The target, a Nudix hydrolase domain-containing protein: MSFGLHSKRKTCSRPSERTKNADDGTVNDMTTCDECNGWLNPALAADAAVRRGDTVLLIQRKHAPMAGAWALPGGFVDQGEDPVHAAVRELKEETGIDGHSPRLLMVMGDPKRDPRKHIVSVVYEITEDGTQNPVGGDDAADAKFWPIDTVLSGELELAGDHLEILTNWLQ

The starting design, a 68-residue minibinder: MDYEKLTNNEALWIAMRLAYNEKELPELTKEAAKILIEKMEKRAKKYGIVYKGEDREAYDTIKKHLAQ

Folding the sequences together gives this model.
Amino acid sequence: MSFGLHSKRKTCSRPSERTKNADDGTVNDMTTCDECNGWLNPALAADAAVRRGDTVLLIQRKHAPMAGAWALPGGFVDQGEDPVHAAVRELKEETGIDGHSPRLLMVMGDPKRDPRKHIVSVVYEITEDGTQNPVGGDDAADAKFWPIDTVLSGELELAGDHLEILTNWLQ
Amino acid sequence: MDYEKLTNNEALWIAMRLAYNEKELPELTKEAAKILIEKMEKRAKKYGIVYKGEDREAYDTIKKHLAQ
Repeated sequence: MSFGLHSKRKTCSRPSERTKNADDGTVNDMTTCDECNGWLNPALAADAAVRRGDTVLLIQRKHAPMAGAWALPGGFVDQGEDPVHAAVRELKEETGIDGHSPRLLMVMGDPKRDPRKHIVSVVYEITEDGTQNPVGGDDAADAKFWPIDTVLSGELELAGDHLEILTNWLQ
Repeated sequence: MDYEKLTNNEALWIAMRLAYNEKELPELTKEAAKILIEKMEKRAKKYGIVYKGEDREAYDTIKKHLAQ
């Protein structure tokens, strides 16, 4: 458990939403829900970075936000789930690829990176054996290994800050 | 910001940021709003989709802003 837990107060069970702040840049010190008095924590996501030779695995988003854009496989970490397990699980669910030997690659933590709410993403580099063909899962319209050059050129439309992730990883 | 230089994908993401930020939306000019809408409409046509969820909310917010 990280920063912010100093009391007997339970975490708020309501869906995370971006909290509006004062225009002058001051935080109104809202760290708890007005209704339940629980902690308002950032949401946590985990993403899978899988490379095969000079290609990288991406999924095409089926639903909002940014339906049609490409992204790293990934999703929210479930309550009670280790982020590294979530990355491997989401990889399998969205692409059918069995991953192993996950390694922490980076944390994307800018509070404004997702305009809807404060979402932190933990990105894991994940190894696979090169024998499986990716197949888009229920939440992904497609799954495909893309040439790294195509991805880094900016030609491919990427969701959110995923071009930044890929650039930092693969350059 | 030079809205003409945005990709269609970036236009949707920027529109979403504006829809969730009441402070920034009033500063959006009608010219910029029109550019964002045109890019978002081209995007939807390219992917053969009808915007839903947060994508639709962003689109509708910018359209409403342009119309006022």

The site was mostly loops. The binder's first helix lay against the target's M66, D114 to R116 and E157 to G160. Its second reached the target's M66 to G68 and E157, and its third met A64 to A67 and R116. All structures and outcomes here are a model's predictions, and none was measured.

The first mutant was L12F+R43L. The binder's L12 rested on the target's M66, while R43 hydrogen-bonded to the backbone of M66 and A67. Incorporating the pair was predicted to reduce affinity sharply. The model could no longer place the binder reliably. Leucine's side chain cannot donate hydrogen bonds, and phenylalanine may have crowded M66, so either could be responsible.

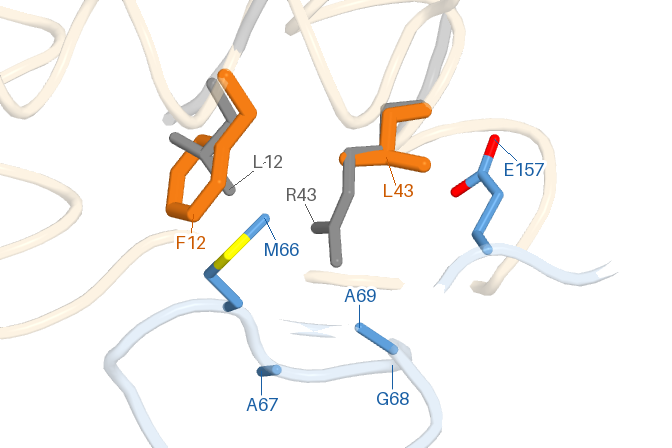
R43L and L12F, laid onto the earlier pose near the target's M66, A67 and E157, with old side chains gray, new ones orange and target residues blue. Throughout, dashed lines are the polar contacts of just the one model drawn; a bond that most other predictions lack is treated as absent in the text.

In L12A+I49V+E54S, the original residues touched the target's M66, A67, and A64 and R116, respectively, with E54 forming a salt bridge to R116. With these edits, the target was expected to find the binder a looser partner. A12 still reached M66, but V49 only grazed A67, and S54 gave up A64 and the salt bridge. Lost charge pairing and smaller side chains may both have mattered.

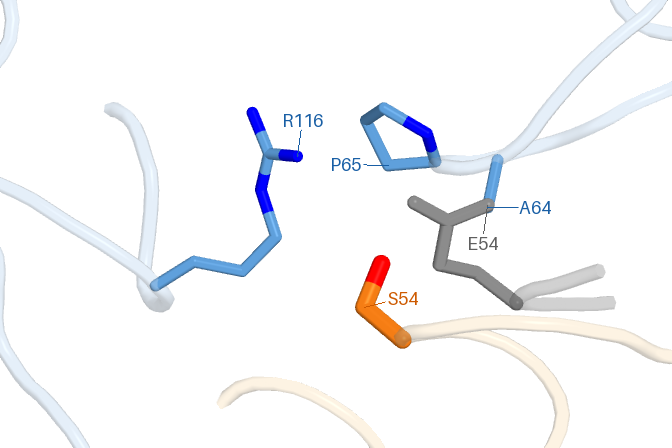
E54S beside the target's A64, P65 and R116.

N9S+D55N changed two polar contacts. N9 touched the target's E157 and hydrogen-bonded to the L158 backbone; D55 sat against A64 and P65 and bonded to the backbone of M66 and A67. The predicted binding verdict: much worse. No dependable pose emerged. Backbone NH groups suit a carboxylate, so neutralizing D55 could have been costly, though shortening N9 may have contributed.

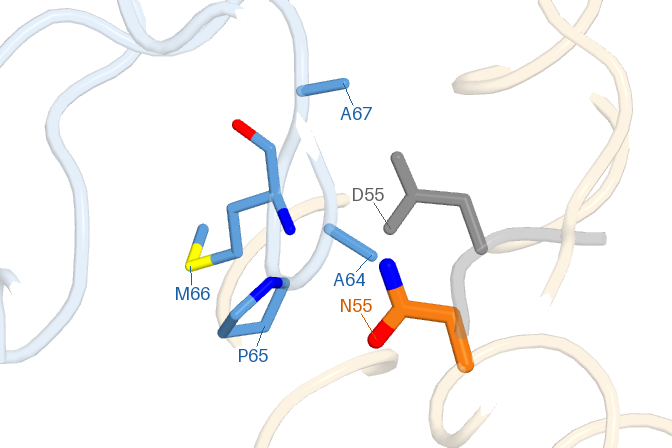
D55N beside the target's A64 to A67.

Next came I49F+K52Y+E54T. I49 leaned on the target's A67, K52 skimmed A64, and E54 paired with R116. Incorporating these edits was predicted to cut affinity heavily. The binder's position became uncertain, perhaps because it gained bulky rings beside the target's loop while losing a salt bridge.

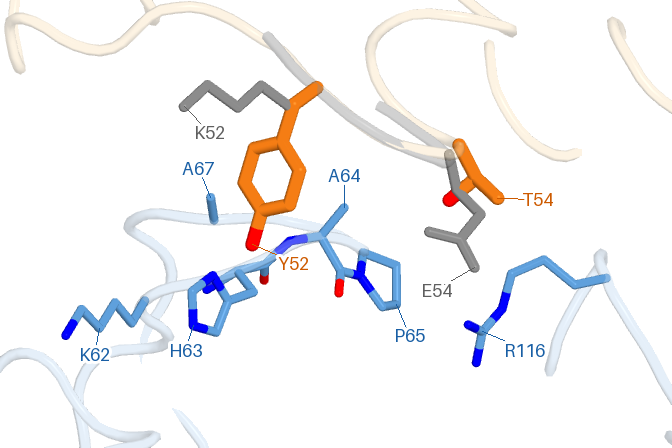
E54T and K52Y, laid onto the earlier pose near the target's A64, P65 and R116.

Y20N+Y47M replaced two tyrosines. Y20 lay against the target's P115 and R116, and Y47 covered G68 and hydrogen-bonded to E157. The target was expected to find this mutant an essentially unchanged partner, and the starting design remained the running best. N20 made only glancing contacts, while M47 touched both G68 and E157. Apparently neither ring was essential, and nonpolar contact could serve at 47.

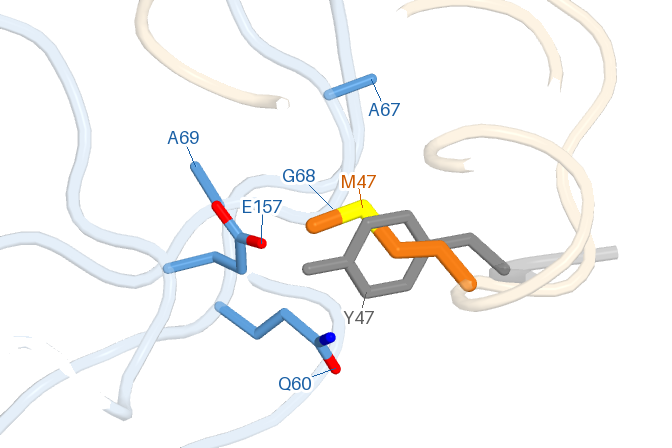
Y47M near the target's A67, G68 and E157.

N8L+I49V altered a residue that brushed the target's E157 and one that rested on A67. The computed verdict on binding: improved, making this the running best. V49 kept A67, and the backbones of L8 and N9 now hydrogen-bonded to E157, which lost its salt bridge to K46 and its bond to Y47. The acid seems to have found a better seat against the first helix, though neither edit was tested alone.

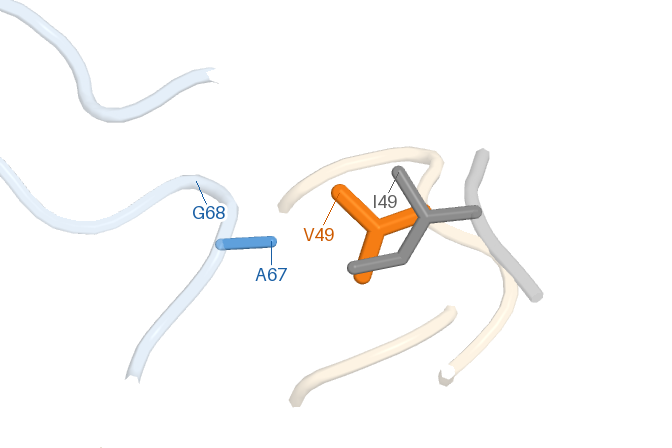
I49V beside the target's A67 and G68.

On that background came N9R+W13Y. N9 touched the target's M66 and bonded to E157 and L158, while W13 spanned M66, D114, P115 and G160. Incorporating both edits was predicted to lower affinity greatly. R9 bonded to the L158 and G160 backbone but lost the bonds to E157. Y13 kept only P115 and bonded to the K112 backbone, and the binder's R17 came close to that lysine. Like-charge repulsion and thinner packing probably outweighed the new polar contacts, including a salt bridge from R43 to E157.

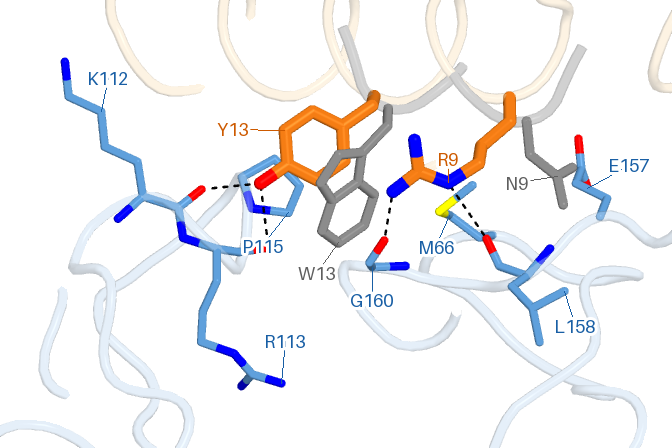
N9R and W13Y among the target's M66, K112, P115, E157, L158 and G160.

K52R+E54D preserved both charges. K52 had only grazed the target's A64, whereas E54 touched it and paired with R116. The target was expected to find this partner about as tight as the running best, which stayed in place. R52 remained peripheral, and D54 lost A64 but kept the salt bridge, suggesting that charge mattered more than length at 54.

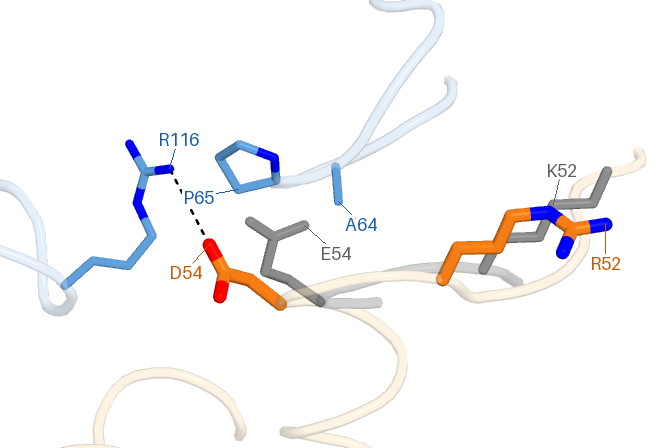
E54D and K52R near the target's A64, P65 and R116.

W13I+D55E changed the ring between the target's M66 and P115, and the acid bonded to the backbone of M66 and A67. The modelled binding verdict: worse. The binder shifted, with I13 touching M66, R113 and P115, E55 holding only M66, and N9 leaving E157. The longer acid may have fitted the loop poorly, although isoleucine could also have moved the helix.

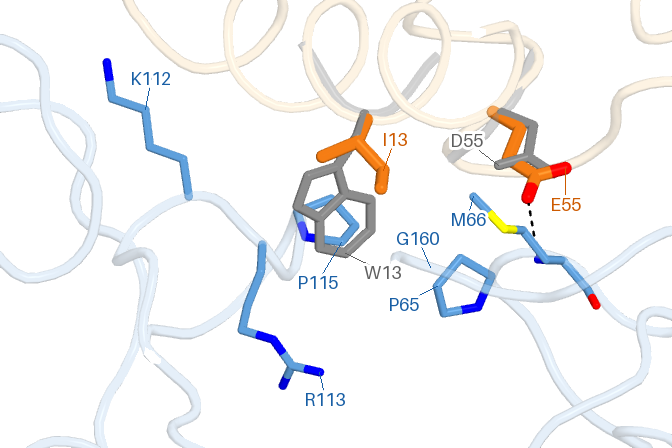
W13I and D55E near the target's M66, R113 and P115, with the old binder laid onto the new pose.

N9D+R43S took on the asparagine bonded to the target's E157 and L158, and the arginine bonded to M66 and A67. Incorporating these edits was predicted to reduce affinity severely. The model settled on no trustworthy arrangement. D9 would put negative charge beside E157, and serine was probably too short to reach the backbone that arginine had held.

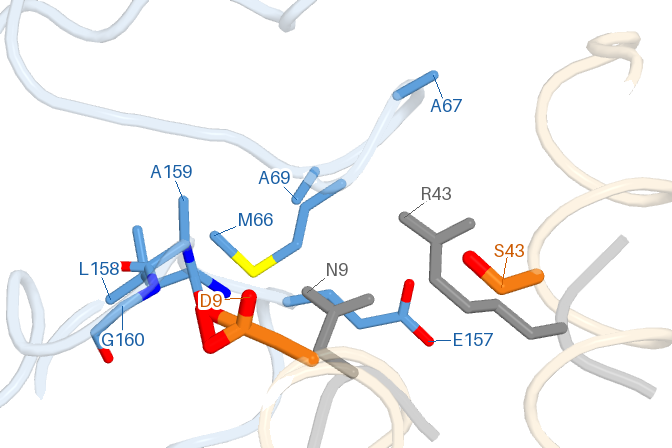
N9D and R43S near the target's M66, A67, E157 and L158.

In L8N+R43F, the outgoing leucine bonded to the target's E157 through its backbone, and the arginine again held M66 and A67. The target was expected to find this a far looser partner. There was no credible pose. Since the starting design had accommodated N8, suspicion fell mainly on F43, whose ring has no hydrogen-bond donor.

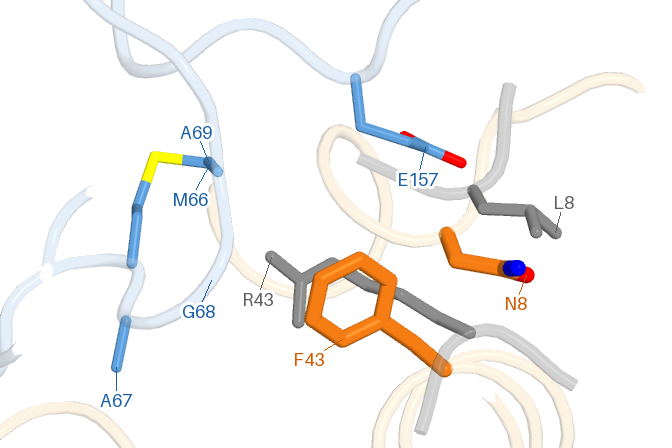
R43F and L8N near the target's M66 to A69 and E157.

W13S+Y20F changed the two rings flanking the target's P115, with W13 also reaching M66, D114 and G160, and Y20 reaching R116. The predicted verdict on binding: about steady, so the running best stood. S13 made only faint contact with M66 and P115, F20 kept R116, and the binder's M16 picked up M66. That may have compensated, but the contacts do not fully explain why losing tryptophan cost so little.

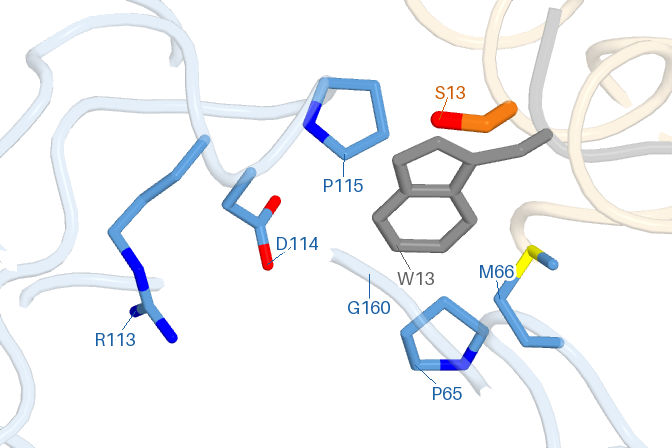
W13S among the target's M66, D114, P115 and G160.

W13F+E41D paired an edit to the same tryptophan, between the target's M66 and P115, with one at a residue making no lasting target contact. Incorporating them was predicted to boost affinity, and this mutant became the running best. F13 lay against R113 and P115, M16 gained M66, and Y20 left P115. A smaller nonpolar ring may have let the helix settle better. D41 stayed off the interface, though an indirect contribution cannot be excluded.

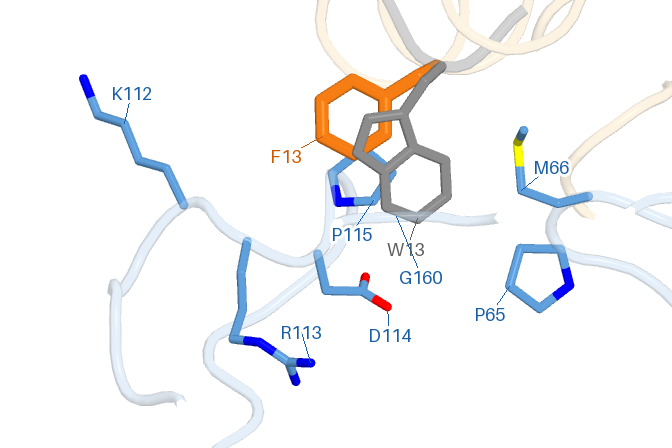
W13F among the target's M66, R113, P115 and G160.

F13W+N21F+D55I followed. F13 touched the target's R113 and P115, N21 brushed R18, and D55 held the backbone of M66 and A67. The target was expected to find this mutant a much looser partner. The model could not dock it convincingly. Tryptophan had been accommodated before and N21 was marginal, so the likeliest cause was isoleucine's inability to replace the bonds of D55.

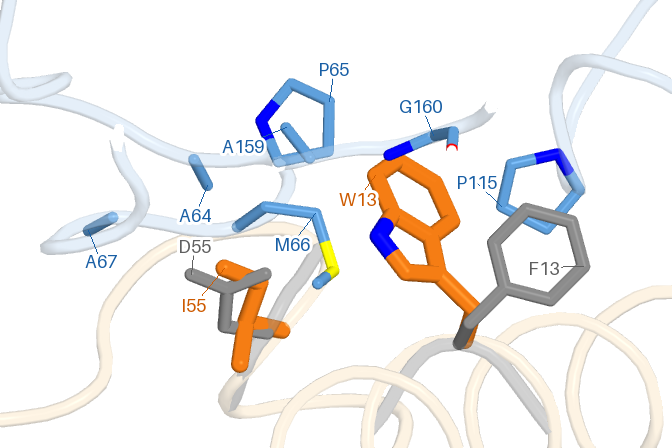
F13W and D55I, laid onto the earlier pose near the target's A64 to A67, P115 and G160.

F13V+R43Q removed the ring against the target's R113 and P115 and the arginine bonded to M66 and A67. The computed binding verdict: greatly worsened. Placement was again unreliable. Even serine had been tolerated at 13 in another mutant, which points toward Q43: glutamine can donate hydrogen bonds but may lack the reach.

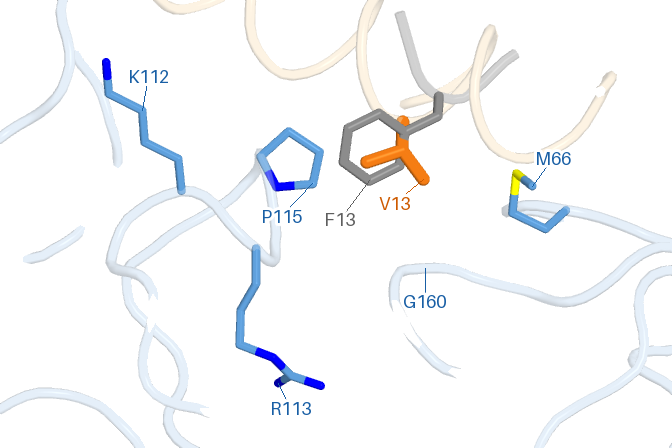
F13V near the target's M66, R113 and P115.

N9A+R43Y+Y47L changed the asparagine bonded to the target's E157 and L158, the arginine bonded to M66 and A67, and the tyrosine over G68. Incorporating all three was predicted to raise affinity, giving a new running best. Y43 kept the backbone bonds and added A69. A9 retained its backbone bond to E157, which L8, Y43 and L47 also pressed against, while K46 bonded to the E155 backbone. Tyrosine plausibly combined reach with a hydroxyl that can both donate and accept, and the smaller neighbors may have made room for it. The credit belongs to the combination.

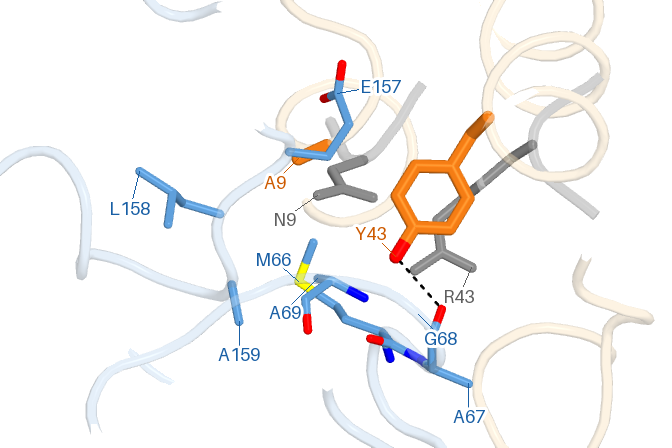
R43Y and N9A near the target's M66 to A69 and E157.

In A9S+L47K, both original residues touched the target's E157, A9 also through a backbone bond, and L47 covered G68. The target was expected to find this a looser partner. K47 bonded to the G68 backbone but formed no salt bridge with E157. S9 lost its backbone bond, Y43 its bond to M66, and K46 its bond to E155. Polar side chains here seem to have unsettled the surrounding network.

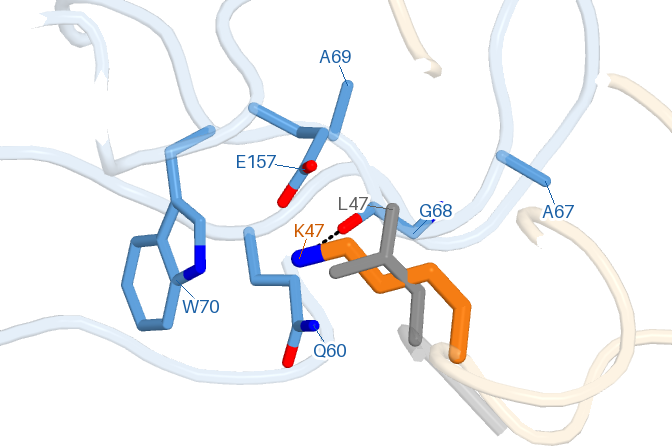
L47K near the target's A67, G68 and E157.

The overall best therefore carried N8L+N9A+W13F+E41D+R43Y+Y47L+I49V. It had a confidently modelled interface and was predicted to bind far better than the starting design.

Its sequence: MDYEKLTLAEALFIAMRLAYNEKELPELTKEAAKILIEKMDKYAKKLGVVYKGEDREAYDTIKKHLAQ

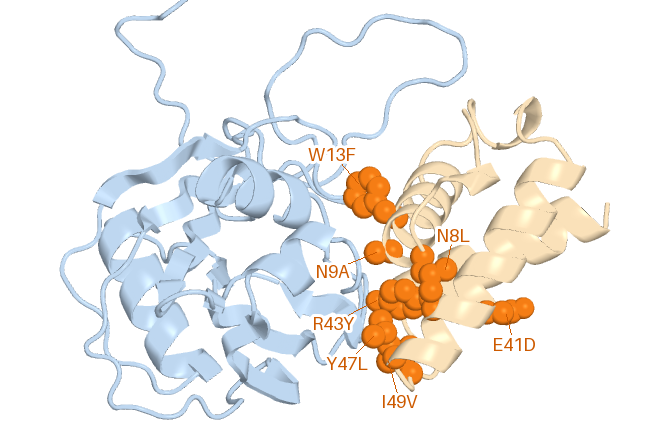
The final complex, with the target pale blue, the binder pale orange and side chains that differ from the start as orange spheres.

For this target, the predictions favor holding the backbone of M66 to A69 from binder positions 43 and 55. Position 43 suits a long hydrogen-bond donor, tyrosine in the best design or arginine before it, and position 55 suits aspartate. Every other residue tried at either position came with weaker predicted binding, though always alongside other edits.

Around the target's E157, the predictions favor nonpolar side chains on the binder, with leucine at 8 and 47 and alanine at 9, whose backbone supplies a hydrogen bond. The binder's K46 adds a salt bridge. Across the target's M66 and P115, they favor the binder's L12, F13 and M16, and opposite R116 they favor an acid of either length at 54. Positions 13 and 20 showed some latitude. The things to avoid appear to be short or purely nonpolar side chains at 43, a lengthened or neutralized 55, charge at 9, polar replacements at 9 and 47 together, and, less certainly, bulky rings at 12 and 49.